# Nanobody substitutions against a STAS domain-containing protein

The nanobody covered a surface of the STAS domain-containing protein from Amycolatopsis magusensis where a helix, a short strand and a loop came together. The helix presented a leucine among polar and charged side chains, while the loop was largely nonpolar.

Target sequence: MDATPPLLTVASRLLGDTVRLISVCGEVDVTTGPQLDSALAQAWTPPSPCALLVDLGNTTFFGSSGLRCLLTADHEARTHGATFGVCNPSRPALRALKAAALDGVFPLYTTTSAALAHHTP

Starting nanobody sequence: QVQLVESGGGVVQAGGSLRLSCAASGSSSEILRMAWYRQAPGNVRRLVAAISAYYDITNYEDSVRGRFTISRDNAENTVSLQMNSLKPEDTAIYYCNVLTFDVPRLKTGSSWGQGTQVTVSS

Predicted complex (target, then binder):
């Protein structure tokens, strides 16, 4: 049996107990969207961050399921009194965000360092 | 269903000012962004200015940057467009637009006002 790499890998880091950085690698579509949703929902595991940032730099496909994941995460961040942002979008992710006019809805940073500078006290 | 009520259009001399207002009501959907578009005769409807609901992210068409200012009142779900230094080429029908997100259904929606005429005479 040959091992096939997963279509989607999602990593989570809590920086200084204040910023949750979710790094997304691979394809976000209707099949993998639930995996991304689950990772974003777990971002609020204590200690709860004051900001949730999603790094899309290593996404190779980003469809409408991914956009809905981001909108849900943005809404959930507000219920926790936290801010939300997307950083380092790959070309597919950026194209999808712009086509849906979401690049003007929540913060979108060209680099992860710019996002961290804005959301770190 | 979101209802949009626009006001403030009219006729003004070049160099003058107008203030457009748009109030959104009648929806349980979350508003993500409020915007003004305009359509001149024979042209497609184009974005003039937009503002995000929670982050005050603004976007302006290049030809209006520095002359127009978009603002919103979250408590009243109202967006305004202050238009200064008006030019004849600003003559158009101006439309309010609201982008919404229905959290229970996970669906976006877009609603449009009826439009208000702005005419700038030389």
């Amino acid at each position: 049996m040959d091992a096939t790499p997963p279509l989607l890998t999602v990593a989570s880091r809590l920086l200084g107990d204040t910023v949750r950085l979710i790094s997304v690698c691979g394809e976000v579509d209707v099949t993998t969207g639930p995996q991304l949703d689950s990772a974003l929902a777990q971002a609020w595991t204590p200690p709860s961050p004051c900001a949730l940032l999603v790094d899309l730099g290593n996404t190779t496909f980003f469809g409408s399921s991914g956009l809905r994941c981001l909108l849900t995460a943005d809404h959930e961040a507000r219920t926790h009194g936290a801010t939300f942002g997307v950083c380092n979008p790959s070309r597919p992710a950026l194209r999808a965000l712009k086509a849906a006019a979401l690049d003007g809805v929540f913060p979108l940073y060209t680099t992860t360092s710019a996002a961290l500078a804005h959301h770190t006290p | 269903q979101v209802q949009l009520v626009e006001s403030g259009g009219g006729v003004v001399q070049a160099g003058g000012s107008l203030r457009l207002s748009c109030a959104a009501s009648g929806s349980s959907s979350e508003i993500l962004r409020m915007a003004w578009y305009r359509q001149a005769p024979g042209n497609v409807r184009r974005l003039v200015a937009a503002i995000s609901a929670y982050y005050d992210i603004t976007n302006y068409e290049d030809s209006v940057r520095g002359r127009f200012t978009i603002s919103r009142d979250n408590a009243e779900n109202t967006v305004s467009l202050q238009m200064n230094s008006l030019k004849p080429e600003d003559t158009a029908i101006y439309y309010c637009n609201v982008l919404t997100f229905d959290v229970p259904r996970l669906k976006t929606g877009s609603s449009w006002g009826q439009g208000t005429q702005v005419t700038v005479s030389s």

The helix face included target Arg68, Leu71, Thr72, Asp74, His75 and Arg78. The strand supplied Thr83 and Phe84, and the loop ran from Ala101 to Pro107. Numbering is sequential along each chain and follows no antibody scheme. All structures, and every judgment of whether binding rose, fell or held, came from computation rather than measurement. Each variant was made from the best design so far.

## Leu32→Tyr/Tyr55→Trp

Leu32 in CDR1 lay against target Leu71 and Val105. Tyr55 in CDR2 hydrogen-bonded to target Asp74 and rested against it, Phe106 and Pro107.

The variant came out far behind in the prediction and was dropped. It had no reliable bound arrangement. Two larger rings may have crowded the interface, but their effects could not be separated.

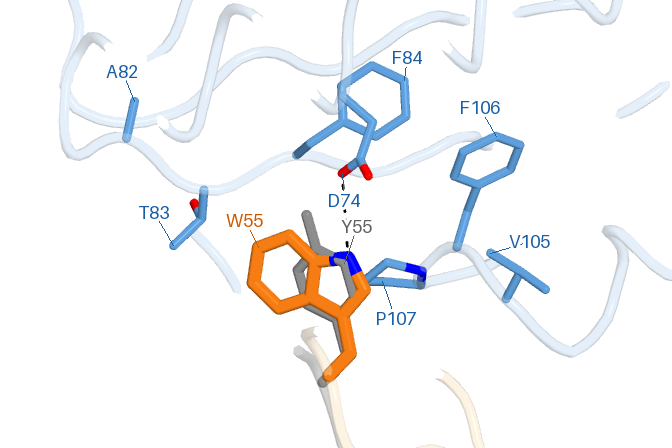
Tyr55→Trp, with the old side chain in gray, the new one in orange, and target residues including Asp74, Phe106 and Pro107 in blue. In every panel, a dashed line is a polar contact in that particular model; the text goes by what most predictions agree on, which may be fewer bonds.

## Tyr54→Phe/Ile57→Leu

In CDR2, Tyr54 leaned on target Arg78, and Ile57 covered target Gly104, Phe106 and Pro107.

Predicted affinity was about the same, so the starting design stayed. Phe54 still met the arginine, suggesting that the hydroxyl mattered little. Leu57 kept target Phe106 and Pro107 but lost Gly104.

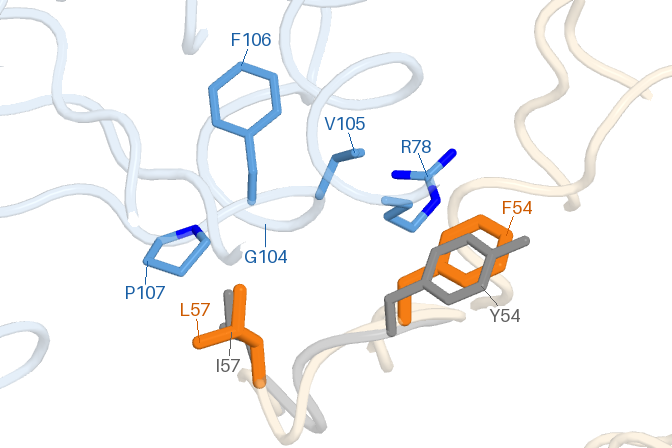
Tyr54→Phe/Ile57→Leu with target Arg78 and Gly104 through Pro107.

## Ser52→Phe/Val103→Ala

Ser52 in CDR2 touched target Val105, while Val103 in CDR3 touched target His75.

Predicted affinity was much lower, and the pair was discarded. The nanobody could not be placed with confidence. A phenyl ring may not have fitted the serine's space, or alanine may have been too short to reach the histidine.

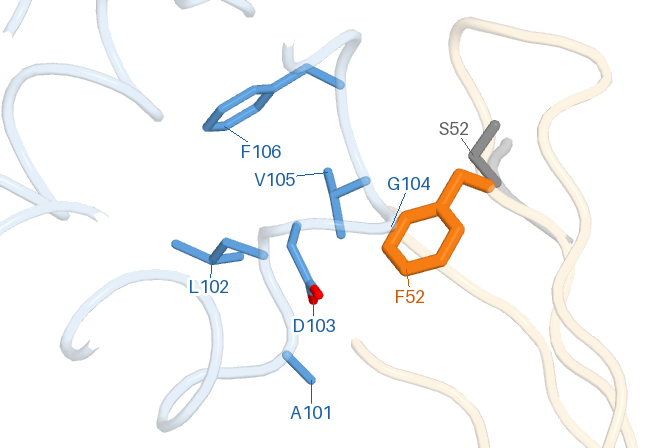
Ser52→Phe, laid onto the earlier design's pose, with target Ala101 through Phe106.

## Ser52→Ala/Leu99→Met

Ser52 sat against target Val105, and Leu99 in CDR3 only grazed target Ala100, Ala101, Leu102 and Val105.

This variant came out ahead in the prediction and became the best design so far. Both new side chains contacted target Val105. A methyl group and a flexible nonpolar chain plausibly suited that hydrophobic spot, though neither substitution was tested alone.

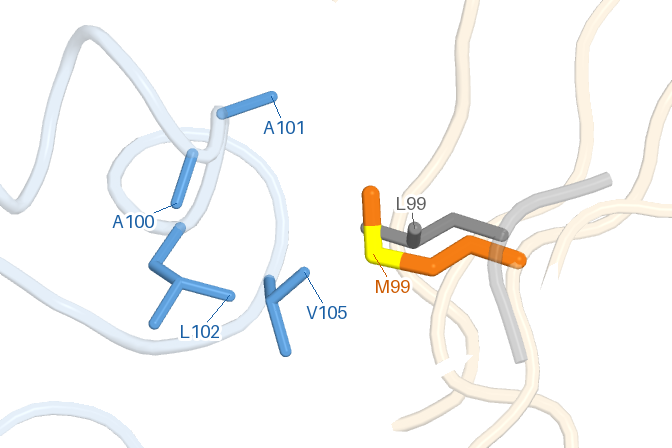
Leu99→Met with target Ala100, Ala101, Leu102 and Val105.

## Tyr54→Lys/Leu106→Asp

Tyr54 lay along target Arg78, and Leu106 in CDR3 brushed target Arg68 and Thr72.

The prediction put the variant far behind, and it was set aside. No dependable complex emerged. Lysine may have been repelled by target Arg78, and aspartate may have been costly to strip of water, even with target Arg68 nearby.

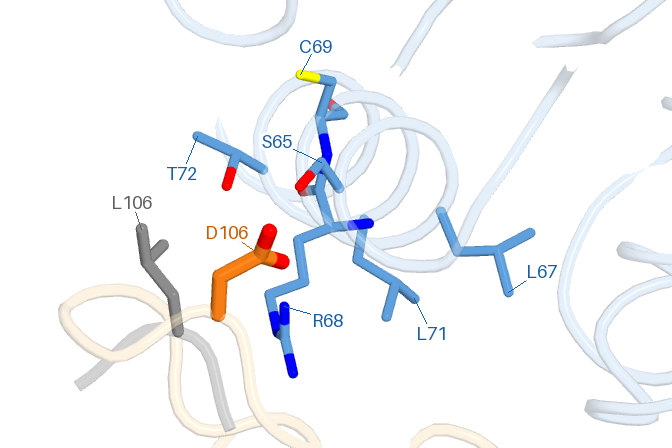
Leu106→Asp, laid onto the earlier design's pose, with target Arg68, Leu71 and Thr72.

## Glu30→Ser/Ile57→Phe

Glu30 in CDR1 formed a hydrogen bond with target His75 and a salt bridge with target Arg78. Ile57 rested on target Gly104, Phe106 and Pro107.

Predicted affinity was lower, and neither substitution was kept. Ser30 lost both polar interactions and scarcely reached the histidine. Phe57 added target Val105, but binder Ala52 and Met99 lost that residue, and binder Tyr55 stopped packing against target Asp74. The missing salt bridge, displacement by the larger ring, or both could have been responsible.

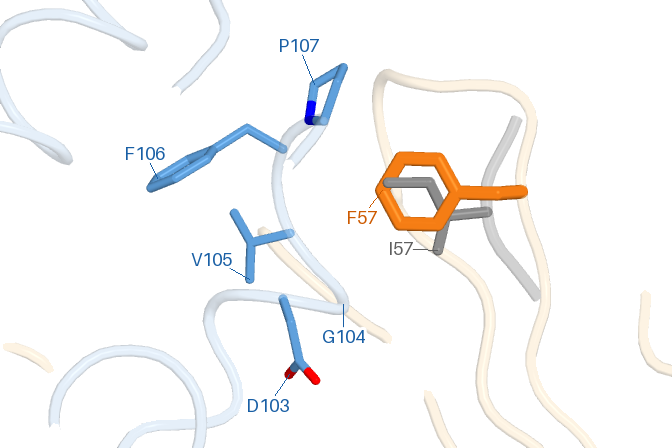
Ile57→Phe with target Asp103 through Pro107.

## Leu106→Gln

Binder Leu106 made only glancing contact with target Arg68 and Thr72.

The variant fell far behind in the prediction and was dropped. Its position on the target was uncertain. So faint a contact did not explain so large a loss, although the site may have disfavored a polar side chain.

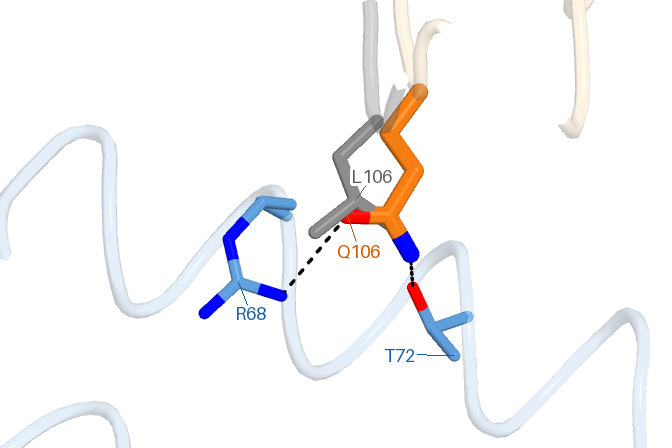
Leu106→Gln with target Arg68 and Thr72.

## Phe101→Val

Phe101 in CDR3 pressed against target Leu71.

Predicted affinity was far lower with valine, so phenylalanine stayed. Val101 made no lasting target contact, and binder Met99 lost target Val105, although binder Leu106 settled against target Thr72. Valine was probably too short to cover the hydrophobic leucine as the ring had.

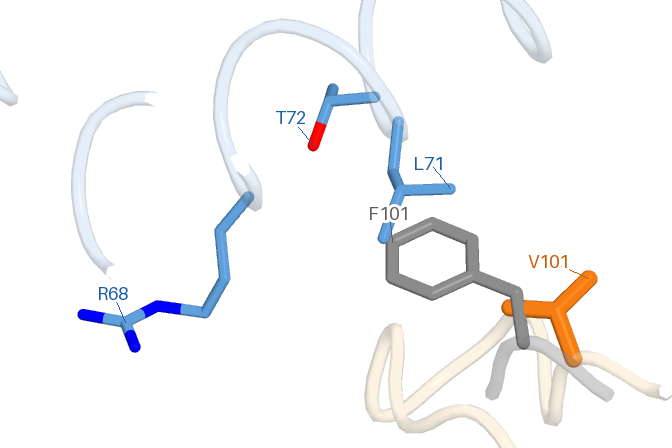
Phe101→Val with target Arg68, Leu71 and Thr72.

## Asp56→Pro

Asp56 in CDR2 had no consistent contact with the target.

Proline came out ahead in the prediction and was carried forward. It made no consistent contact either, and binder Tyr55 lost its packing against target Asp74 while keeping the hydrogen bond. The contacts did not explain the gain. Proline restricts the backbone and may have steadied CDR2 in a suitable shape.

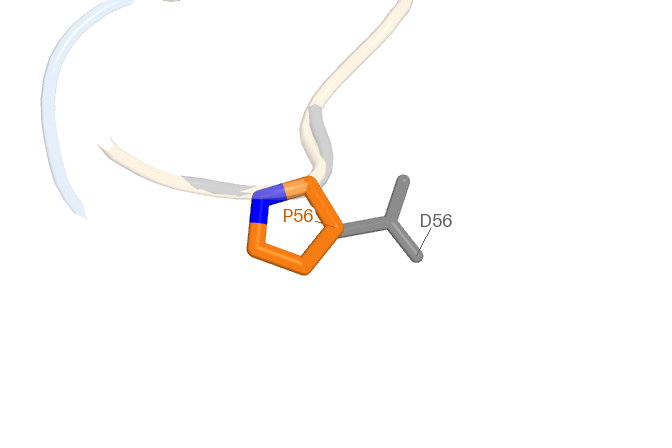
Asp56→Pro, with no target residue close enough to be drawn.

## Tyr54→Pro/Leu106→Phe

Tyr54 contacted target Arg78, and binder Leu106 by now rested against target Arg68.

The pair had much lower predicted affinity and was not retained. No trustworthy binding geometry was found. Proline removed the aromatic ring and may have distorted CDR2, while phenylalanine may have crowded the target helix.

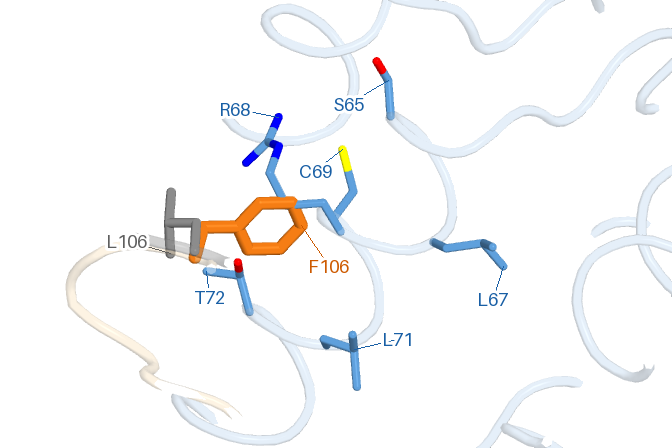
Leu106→Phe, laid onto the earlier design's pose, with target Arg68, Leu71 and Thr72.

## Tyr54→Trp

The target partner of binder Tyr54 was still Arg78.

The variant came out about level in the prediction, and tyrosine stayed. Trp54 met the same arginine. Aromatic faces pair well with arginine's flat, charged end, and the similar results with tyrosine, phenylalanine and tryptophan suggested that any of these rings could serve.

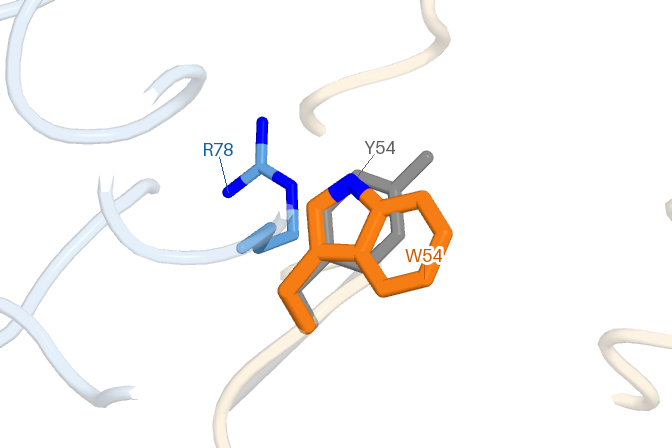
Tyr54→Trp with target Arg78.

## Tyr55→Gln

Binder Tyr55 hydrogen-bonded to target Asp74 and the backbone of target Phe84, and lay against target Phe106 and Pro107.

Glutamine gave lower predicted affinity and was rejected. Gln55 retained only the proline contact, and binder Leu106 lost target Arg68. Glutamine can form hydrogen bonds, but it apparently lacked the reach and flat surface that let tyrosine join helix, strand and loop.

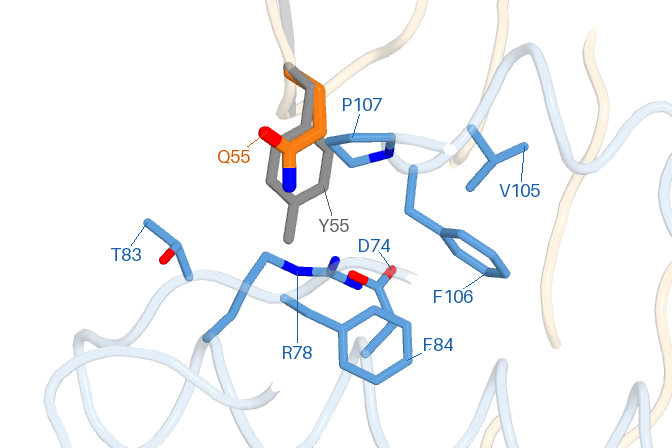
Tyr55→Gln with target Asp74, Phe84, Phe106 and Pro107.

## Met99→Thr

Binder Met99 touched target Ala101 and Val105.

Predicted affinity hardly changed, and methionine was kept. Thr99 had no persistent target contact, so the methionine's packing seemed dispensable in this design. That hinted, without proving it, that binder Ala52 had mattered more in their shared gain.

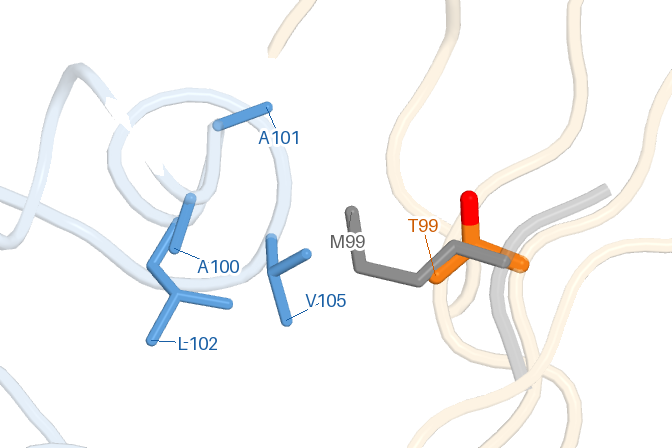
Met99→Thr with target Ala100, Ala101, Leu102 and Val105.

## Ala53→Val/Ile57→Val/Leu106→Ala

Ala53 in CDR2 had no regular target partner. Binder Ile57 covered target Gly104, Phe106 and Pro107, and binder Leu106 met target Arg68.

Predicted affinity was higher, and all three substitutions entered the best design so far. Val53 still lacked a partner, Val57 gave up target Phe106, and Ala106 kept the arginine. Binder Arg33 gained target Ala101 and Gly104, while binder Tyr55 again packed against target Asp74. Smaller side chains at 57 and 106 may have allowed a closer fit, but no single substitution could be credited.

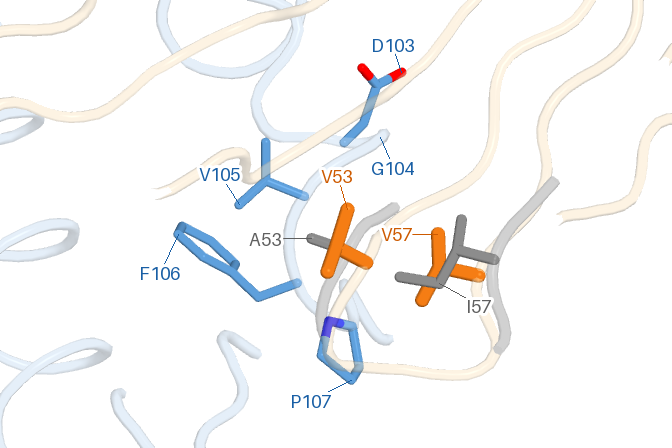
Ala53→Val/Ile57→Val with target Asp103 through Pro107.

## Thr108→Trp

Thr108 in CDR3 sat against target Leu71.

The prediction showed little difference, so threonine remained. Trp108 spread over target Ser64, Leu67, Arg68 and Leu71, and binder Phe101 gained target Thr72. The contacts did not explain why this wider coverage brought no benefit.

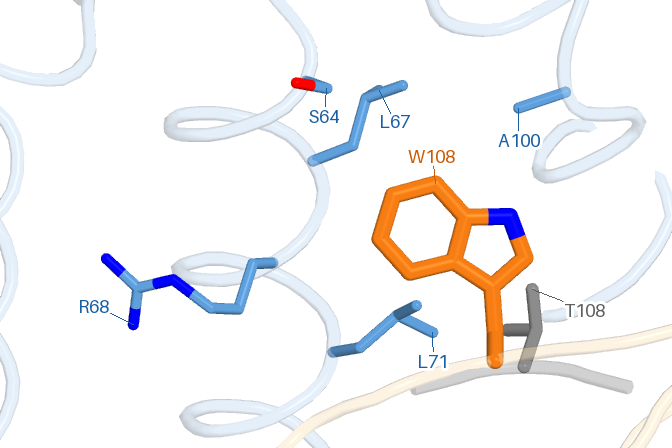
Thr108→Trp with target Ser64, Leu67, Arg68 and Leu71.

## The final design and what the target wants

The best design overall carried Ser52→Ala/Ala53→Val/Asp56→Pro/Ile57→Val/Leu99→Met/Leu106→Ala. It came out far ahead of the start in the prediction, with a confidently modelled interface.

Final sequence: QVQLVESGGGVVQAGGSLRLSCAASGSSSEILRMAWYRQAPGNVRRLVAAIAVYYPVTNYEDSVRGRFTISRDNAENTVSLQMNSLKPEDTAIYYCNVMTFDVPRAKTGSSWGQGTQVTVSS

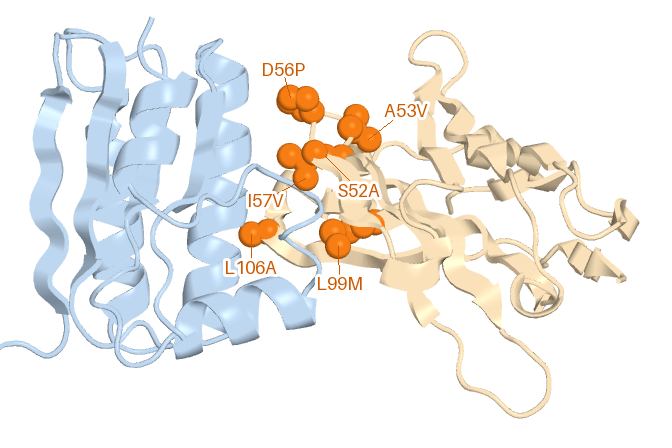
The final complex, with the target in pale blue, the binder in pale orange, and side chains that differ from the start as orange spheres.

The predictions most clearly favored two aromatic anchors on the binder: Phe101 over target Leu71, and Tyr55 linking target Asp74 to Phe106 and Pro107. At binder position 54, each aromatic ring tried suited target Arg78. Binder Glu30 beside target His75 and Arg78, Leu32 on target Val105, and Val103 on target His75 also persisted, though each was changed only as part of a pair.

Around these, the predictions favored proline at binder position 56 and combinations with small nonpolar residues at 52, 53, 57 and 106. Positions 99 and 108 were more tolerant, and extra contact there gave no clear advantage.

The predictions disfavored valine at binder position 101 and glutamine at 55 or 106. Paired substitutions gave less certain warnings against added bulk at 32, 52, 55, 57 or 106, lysine or proline at 54, and aspartate at 106.